Biochemist: A phenylalanine sits beside a proline and a glycine in a loop of our target, a reactive intermediate/imine deaminase from Actinomycetes. A 64-residue minibinder is designed against that site.

The target sequence is MPSAAGPPLSTSRWIGDQLHTSGIVAMTPGRDLSSDVNVQIQTIFDQLAGLLSSNDLSTSSVGSVSVYLASMEYFDALNTAYREFFGPPYPVRTTISCGLFPGVLVEMSIIATGRNEQRGEILP

The starting binder is SENEIITLKDFVKYVLKNFKVTPLLLKLLAQFVKKMKEEGITAAPKKEMKILFSDFLYKQYMAQ

Predicted complex (target, then binder):
């Protein structure tokens, strides 16, 4: 059913040479939102990888990550997957616990740098 | 079992047990129940009911 109405936000937006994203959550059409935080984190990272690739960027392009957890009990699970996804050198990061949309255990937003030829490549 | 048939009433109990109860959850759950009753869905396999609820939530949050 067509509807033009959605939340008043852009999923991502270039501001100068930086790509900013809204909060990325593990919701996927036609699939149950997993109650397993590890599945939610991996789903977010899969979505982020797709977004970066579609903009000719990589995980090394990401300079900043904001992480929002439904509970700090997920902090270790987050760090395990985060370490694997980004690898050193890591983006700067803020991690807090807060209320999230029902069923959501993890939400992330990022800032990545690219598209400006003078700014060049971001090397490992 | 995820293939086990769950009534809409028992699904509401499941959601309240497994989700953090907030005013937003209660509002969305009430709207979901209304939609399911209008579609004639009063019972389904638990897996399918969970997907119906997740799709409903997705429309409220991400797309619509």
């Amino acid at each position: 059913m067509p509807s033009a109405a959605g939340p008043p936000l852009s999923t991502s937006r270039w501001i100068g040479d930086q790509l900013h994203t809204s909060g990325i959550v593990a919701m996927t059409p036609g699939r149950d939102l997993s109650s397993d935080v590890n599945v939610q984190i991996q789903t977010i990272f899969d979505q982020l990888a797709g977004l970066l690739s579609s903009n000719d960027l990589s995980t090394s392009s990401v300079g900043s990550v904001s992480v929002y957890l439904a509970s700090m009990e997920y902090f270790d699970a987050l760090n395990t997957a985060y370490r694997e996804f980004f690898g050193p050198p890591y983006p700067v990061r803020t991690t807090i616990s807060c209320g999230l949309f029902p069923g959501v255990l993890v939400e992330m937003s990022i800032i990545a740098t690219g598209r400006n030829e003078q700014r060049g490549e971001i090397l490992p | 079992s995820e293939n086990e048939i769950i009534t809409l009433k028992d699904f509401v109990k499941y959601v309240l047990k497994n989700f953090k109860v907030t005013p937003l959850l209660l509002k969305l759950l009430a709207q979901f129940v209304k939609k399911m009753k209008e579609e004639g869905i009063t019972a389904a396999p638990k897996k399918e009911m969970k997907i119906l609820f997740s799709d409903f939530l997705y429309k409220q949050y991400m797309a619509q």

Structural biologist: That is the target's F101, followed by P102 and G103. The site also takes in its loop from V25 to S35. All structures and binding effects here come from computation, not measurement.

Biochemist: The best design so far is our baseline. In the binder's second helix, L24 rests on target F101 and P102, and L25 on P102. Would L24A+L25F bind better or worse?

Structural biologist: Better, by prediction, so it becomes the baseline. A24 only grazes P102, while F25 covers target P102 and G103. Binder N18 and F19 gain contact with target S35, though binder K50 loses its salt bridge to target D32. An aromatic face plausibly suits proline and glycine, but this variant cannot separate the replacements.

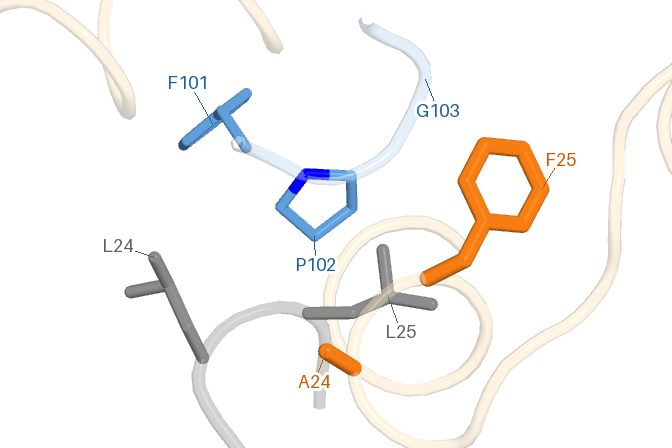
L24A+L25F near target F101, P102 and G103, with old side chains gray, new ones orange and target residues blue. Dashes in these pictures mark polar contacts in a single prediction; the text goes by what most predictions agree on, which may be fewer bonds.

Biochemist: Binder L28 touches target F101 and P102, and L57, in the third helix, touches F101. Does binding rise with L28I+L57I?

Structural biologist: No, it is predicted to fall. Both isoleucines keep those partners, and I57 adds target L33, so the contacts don't explain it. Branching close to the backbone may suit these helices less well.

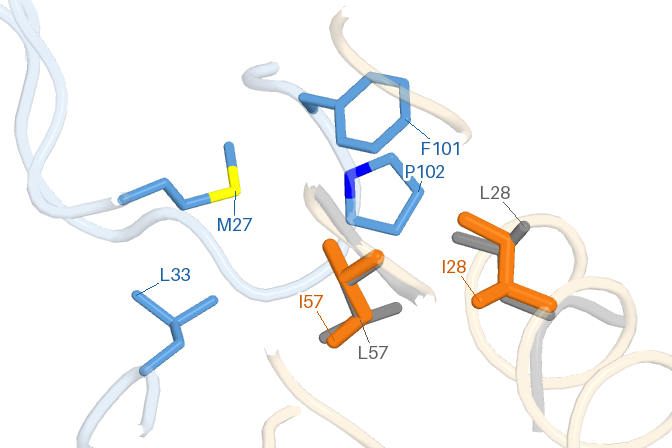
L28I+L57I beside target L33, F101 and P102.

Biochemist: Binder Y61 lies against target V25, M27 and F101, and the terminal Q64 brushes target P7, P8 and F101. Changing them along with those leucines, is L28Q+L57I+Y61H+Q64P a worse binder than the baseline?

Structural biologist: Yes, far worse in the prediction, with no reliable placement on the target. Making the cover around F101 more polar may be costly, but no single replacement can be blamed.

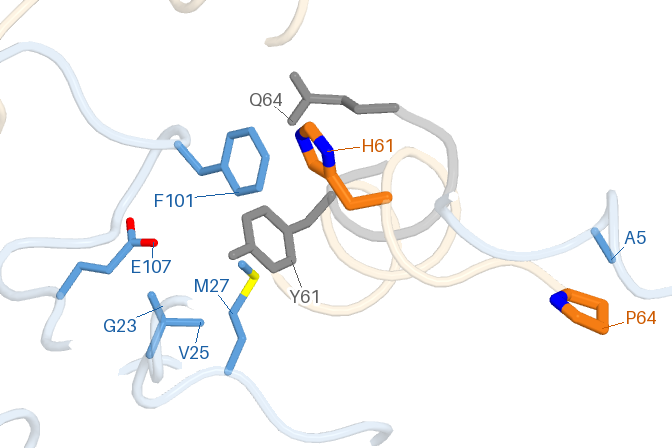
Y61H and Q64P near target V25, M27 and F101.

Biochemist: Binder F19, in a loop, contacts target L33, S34 and S35. T22 has no steady partner, A24 grazes target P102, and Y61 is as before. Does binding go down with F19Y+T22N+A24E+Y61R?

Structural biologist: No, predicted binding goes up, and this is the new baseline. Y19 hydrogen-bonds to the L33 backbone. R61 keeps the tyrosine's nonpolar partners and forms a salt bridge with target E107. N22 and E24 add no contacts, and binder Q60 eases off F101. The new polar links are plausible contributors, though neither is isolated.

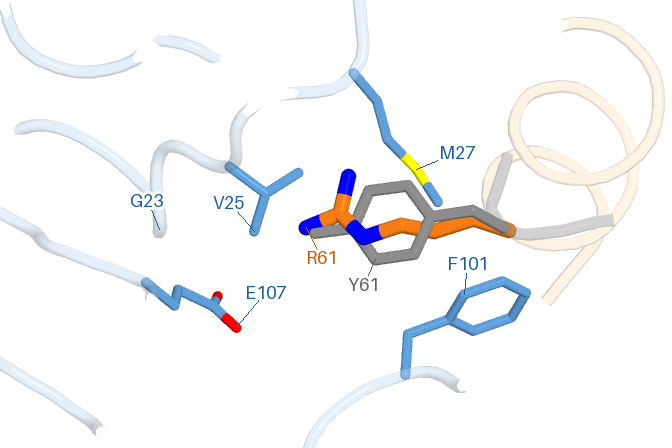
Y61R among target V25, M27, F101 and E107.

Biochemist: Besides Y19 on the L33 backbone and L57 on F101, binder K20 pairs with target E73, and Q60 skims F101. Better or worse after Y19H+K20L+L57F+Q60W?

Structural biologist: Much worse, apparently: the prediction finds no dependable binding arrangement. Leucine cannot keep the salt bridge, histidine may fall short of the backbone, and added rings could crowd F101. Any of these might be responsible.

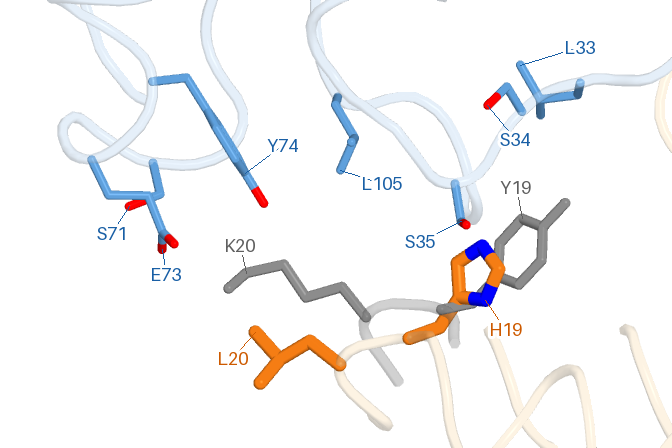
Y19H and K20L overlaid on the earlier pose, near target L33, S35 and E73.

Biochemist: Does binding rise with Y19Q+R61Y, at the residues bonded to the target's L33 backbone and E107?

Structural biologist: No, it is predicted to fall steeply, leaving the binder's position uncertain. Tyrosine at 61 gave a defined complex in earlier designs, so I suspect losing the ring at 19, although the replacements may act together.

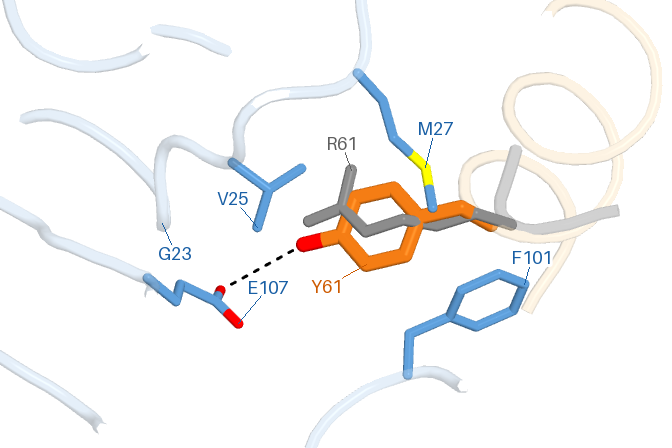
R61Y near target V25, M27, F101 and E107.

Biochemist: Binder F25 covers target P102 and G103. Is F25L alone worse than the baseline?

Structural biologist: Yes, it is expected to bind worse. Leucine keeps P102 but loses G103. Binder N18 and Y19 also lose their hydrogen bonds to target S35 and L33, although Y19 reaches G103 and the salt bridge from binder K50 to target D32 returns. I infer that the phenylalanine both covers the flat surface and helps seat the neighboring binder loop.

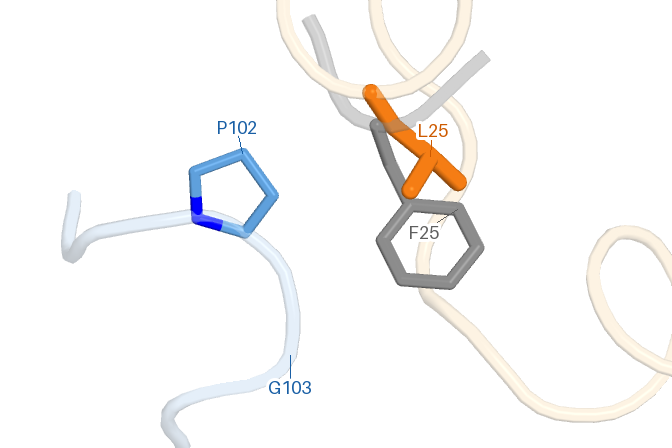
F25L against target P102 and G103.

Biochemist: In the third helix, binder I51 rests on target G30, while A63 has no lasting contact. Does I51T+A63S lower binding?

Structural biologist: Yes, modelled binding goes down. T51 trades G30 for hydrogen bonds with target D32, and S63 stays unengaged. Binder K20 gains target L105, while binder S54 loses its packing against L33. Exposed hydrogen bonds compete with water and may not repay lost nonpolar contact, though A63S could also contribute.

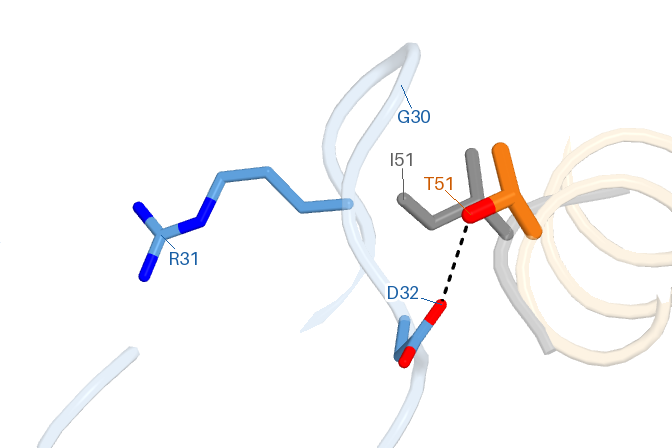
I51T beside target G30, R31 and D32.

Biochemist: Would L57Y on its own, at the leucine touching target F101, bind better or worse?

Structural biologist: Far worse, by prediction, and no trustworthy complex emerges. The space between target L33 and F101 is probably too tight for a rigid ring with a hydroxyl.

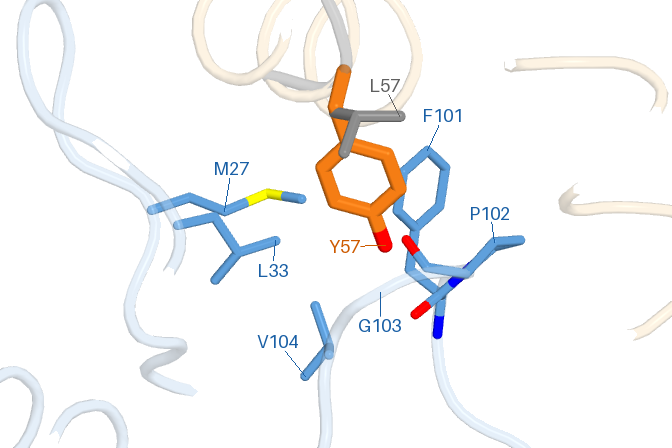
L57Y overlaid on the earlier pose, among target M27, L33 and F101.

Biochemist: Does binding rise if that same leucine against F101 is changed by L57M?

Structural biologist: No, computed binding falls. Methionine touches target L33 but loses F101. Being hydrophobic seems insufficient here, and leucine's particular shape probably matters.

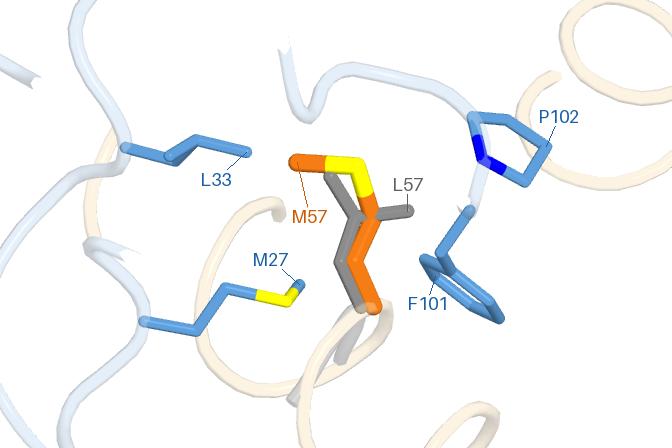
L57M between target L33 and F101.

Biochemist: The backbone of binder N18, in the first helix, hydrogen-bonds to target S35, and F25 covers target P102 and G103. Is N18H+F25S worse than the baseline?

Structural biologist: Yes, it is predicted to be much worse, without a convincing docked position. Serine offers little to cover the proline, which fits the loss with F25L, but N18H may share the blame.

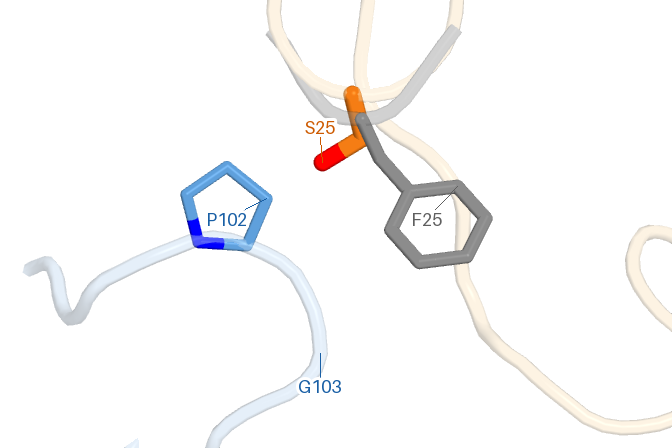
F25S overlaid on the earlier pose, by target P102 and G103.

Biochemist: Binder K50 makes only glancing contact with target D32. Does binding drop with K50Y?

Structural biologist: Yes, sharply in the prediction, and the binder has no secure placement. So light a contact doesn't explain that. Perhaps a positive charge near the aspartate helps, or the ring doesn't fit.

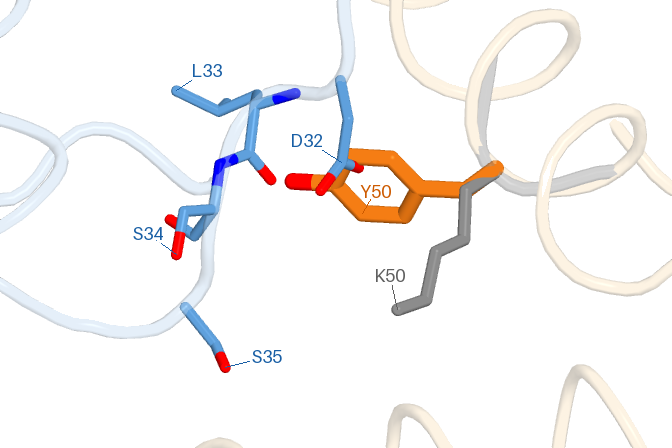
K50Y overlaid on the earlier pose, near target D32, L33 and S34.

Biochemist: Binder S54 lies against target D32 and L33 and hydrogen-bonds to the L33 backbone. Better or worse with S54G?

Structural biologist: Better, according to the prediction, and it becomes the baseline. G54 only brushes target R31, D32 and L33, while binder Y58 gains target T28. Glycine usually costs helix stability, and here it gives up a hydrogen bond too, but removing the side chain may let the helix settle closer to the target loop.

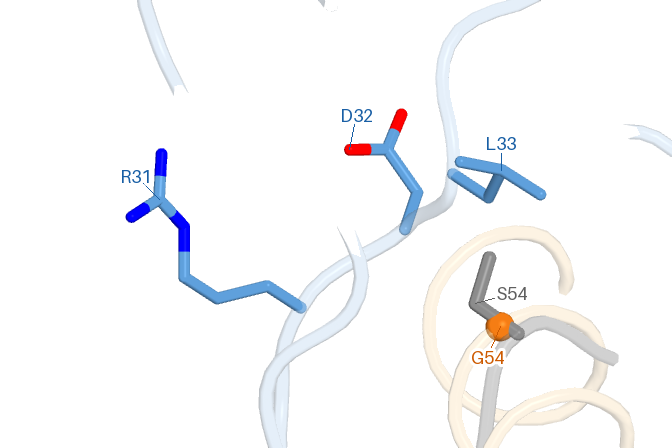
S54G facing target R31, D32 and L33.

Biochemist: Binder Y19 bonds to the target's L33 backbone and leans on S34 and S35. Does Y19W raise binding?

Structural biologist: No, predicted binding falls. Tryptophan touches all of them and target G103 as well, but the hydrogen bond is gone. A well-placed hydroxyl seems worth more here than extra surface.

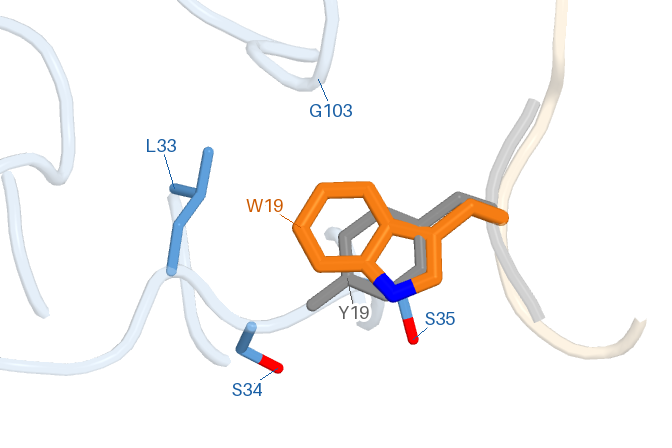
Y19W near target L33, S34, S35 and G103.

Biochemist: Y19 has those same partners, binder E24 grazes target P102, F25 covers P102 and G103, and Q64 now rests on F101. Is Y19H+E24M+F25D+Q64R worse than the baseline?

Structural biologist: Yes, far worse as modelled, with no credible bound arrangement. Aspartate would put a charge against the proline while the tyrosine's hydroxyl also disappears. Both are reasonable suspects, but neither is tested alone.

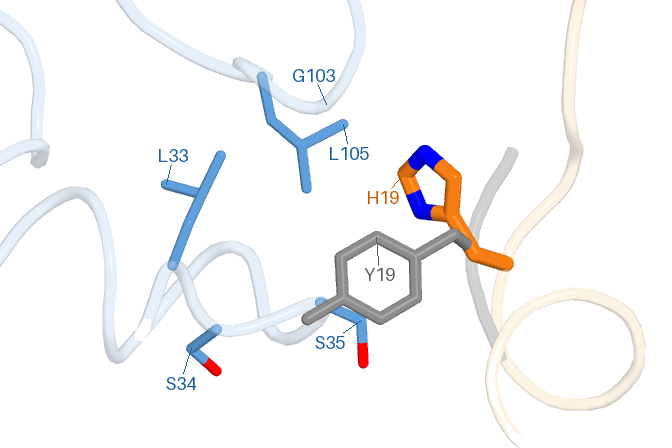
Y19H overlaid on the earlier pose, near target L33, S34 and S35.

Biochemist: Binder N18 bonds to target S35, D55 to the target's G30 backbone, and R61 to E107, while M62 touches target P7. Does binding go down with N18H+D55E+R61Y+M62E?

Structural biologist: Yes, it is expected to go down. E55 keeps the backbone bond and adds target P29, but H18 loses its bond and E62 only skims target G6 and P7. Y61 retains V25, M27 and F101 without the salt bridge. Binder Q60 gains F101, and Y58 loses T28. Several small losses probably add up.

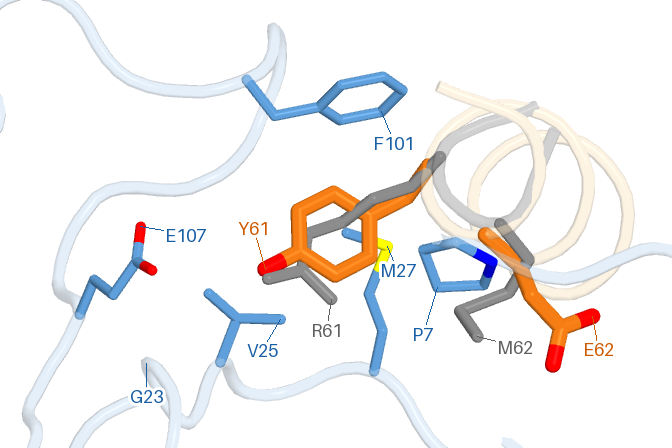
R61Y and M62E near target P7, M27, F101 and E107.

Biochemist: Binder L57 now touches both target L33 and F101, and Q60 skims F101. Would L57D+Q60I bind better or worse?

Structural biologist: Much worse, the prediction says, and it cannot place the binder reliably. Burying a carboxylate between hydrophobic residues is the likely cost, though Q60I is not separately tested.

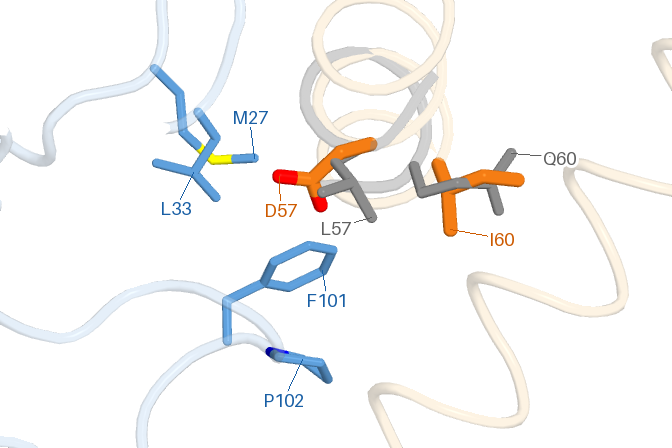
L57D+Q60I overlaid on the earlier pose, near target L33 and F101.

Biochemist: Binder Y58 lies along target M27, T28 and P29. Y19 bonds to the L33 backbone, K50 touches D32, and M62 touches P7. Does binding rise with Y19D+K50I+Y58F+M62R?

Structural biologist: No, predicted binding falls a long way, and no well-defined complex remains. Changes at 19 and 50 have each hurt alone, so this says little about Y58F or M62R.

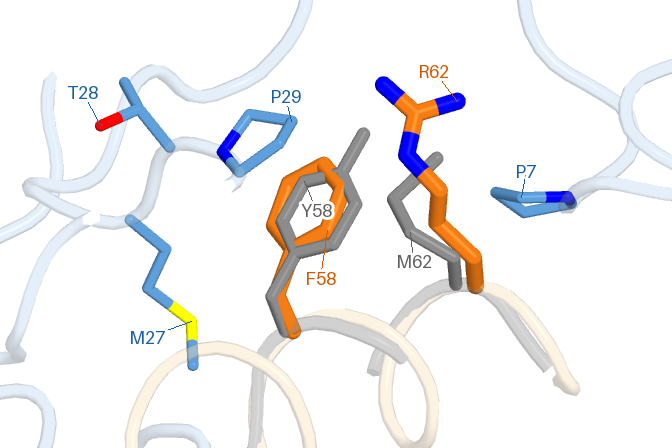
Y58F and M62R overlaid on the earlier pose, near target P7, M27, T28 and P29.

Biochemist: Which design comes out best overall?

Structural biologist: The one carrying F19Y+T22N+L24E+L25F+S54G+Y61R relative to the start. It is predicted to bind far better than the starting binder, with a confidently modelled interface.

Its sequence is SENEIITLKDFVKYVLKNYKVNPEFLKLLAQFVKKMKEEGITAAPKKEMKILFGDFLYKQRMAQ

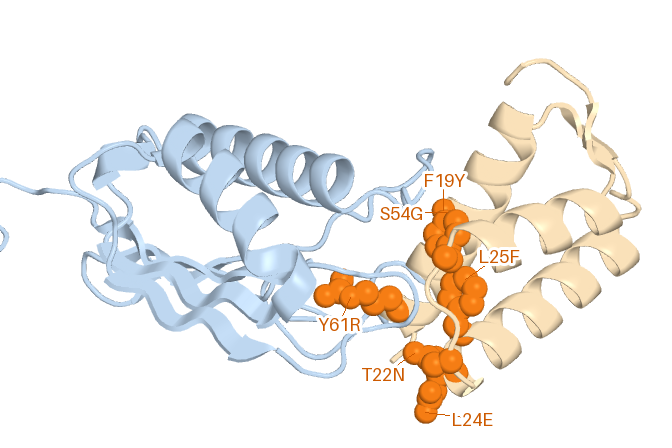
The final complex, with the target pale blue, the binder pale orange and side chains that differ from the start as orange spheres.

Biochemist: So what does this target want from a binder?

Structural biologist: The predictions favor nonpolar cover for the target's F101 to G103 loop: phenylalanine at binder position 25, and leucines at 28 and 57. Along the other target loop, they favor tyrosine at 19 to reach the L33 backbone, lysine at 50 near D32, and glycine over serine at 54. Single replacements support the choices at 19, 25, 50, 54 and 57.

The best model also uses binder R61 and K20 to pair with target E107 and E73, I51 and D55 against target G30, and Y58 along target M27 to P29, though their individual worth is less certain. The predictions argue against rings or charge at 57, smaller or polar residues at 25, and giving up the tyrosine at 19, even for a side chain that touches more of the target.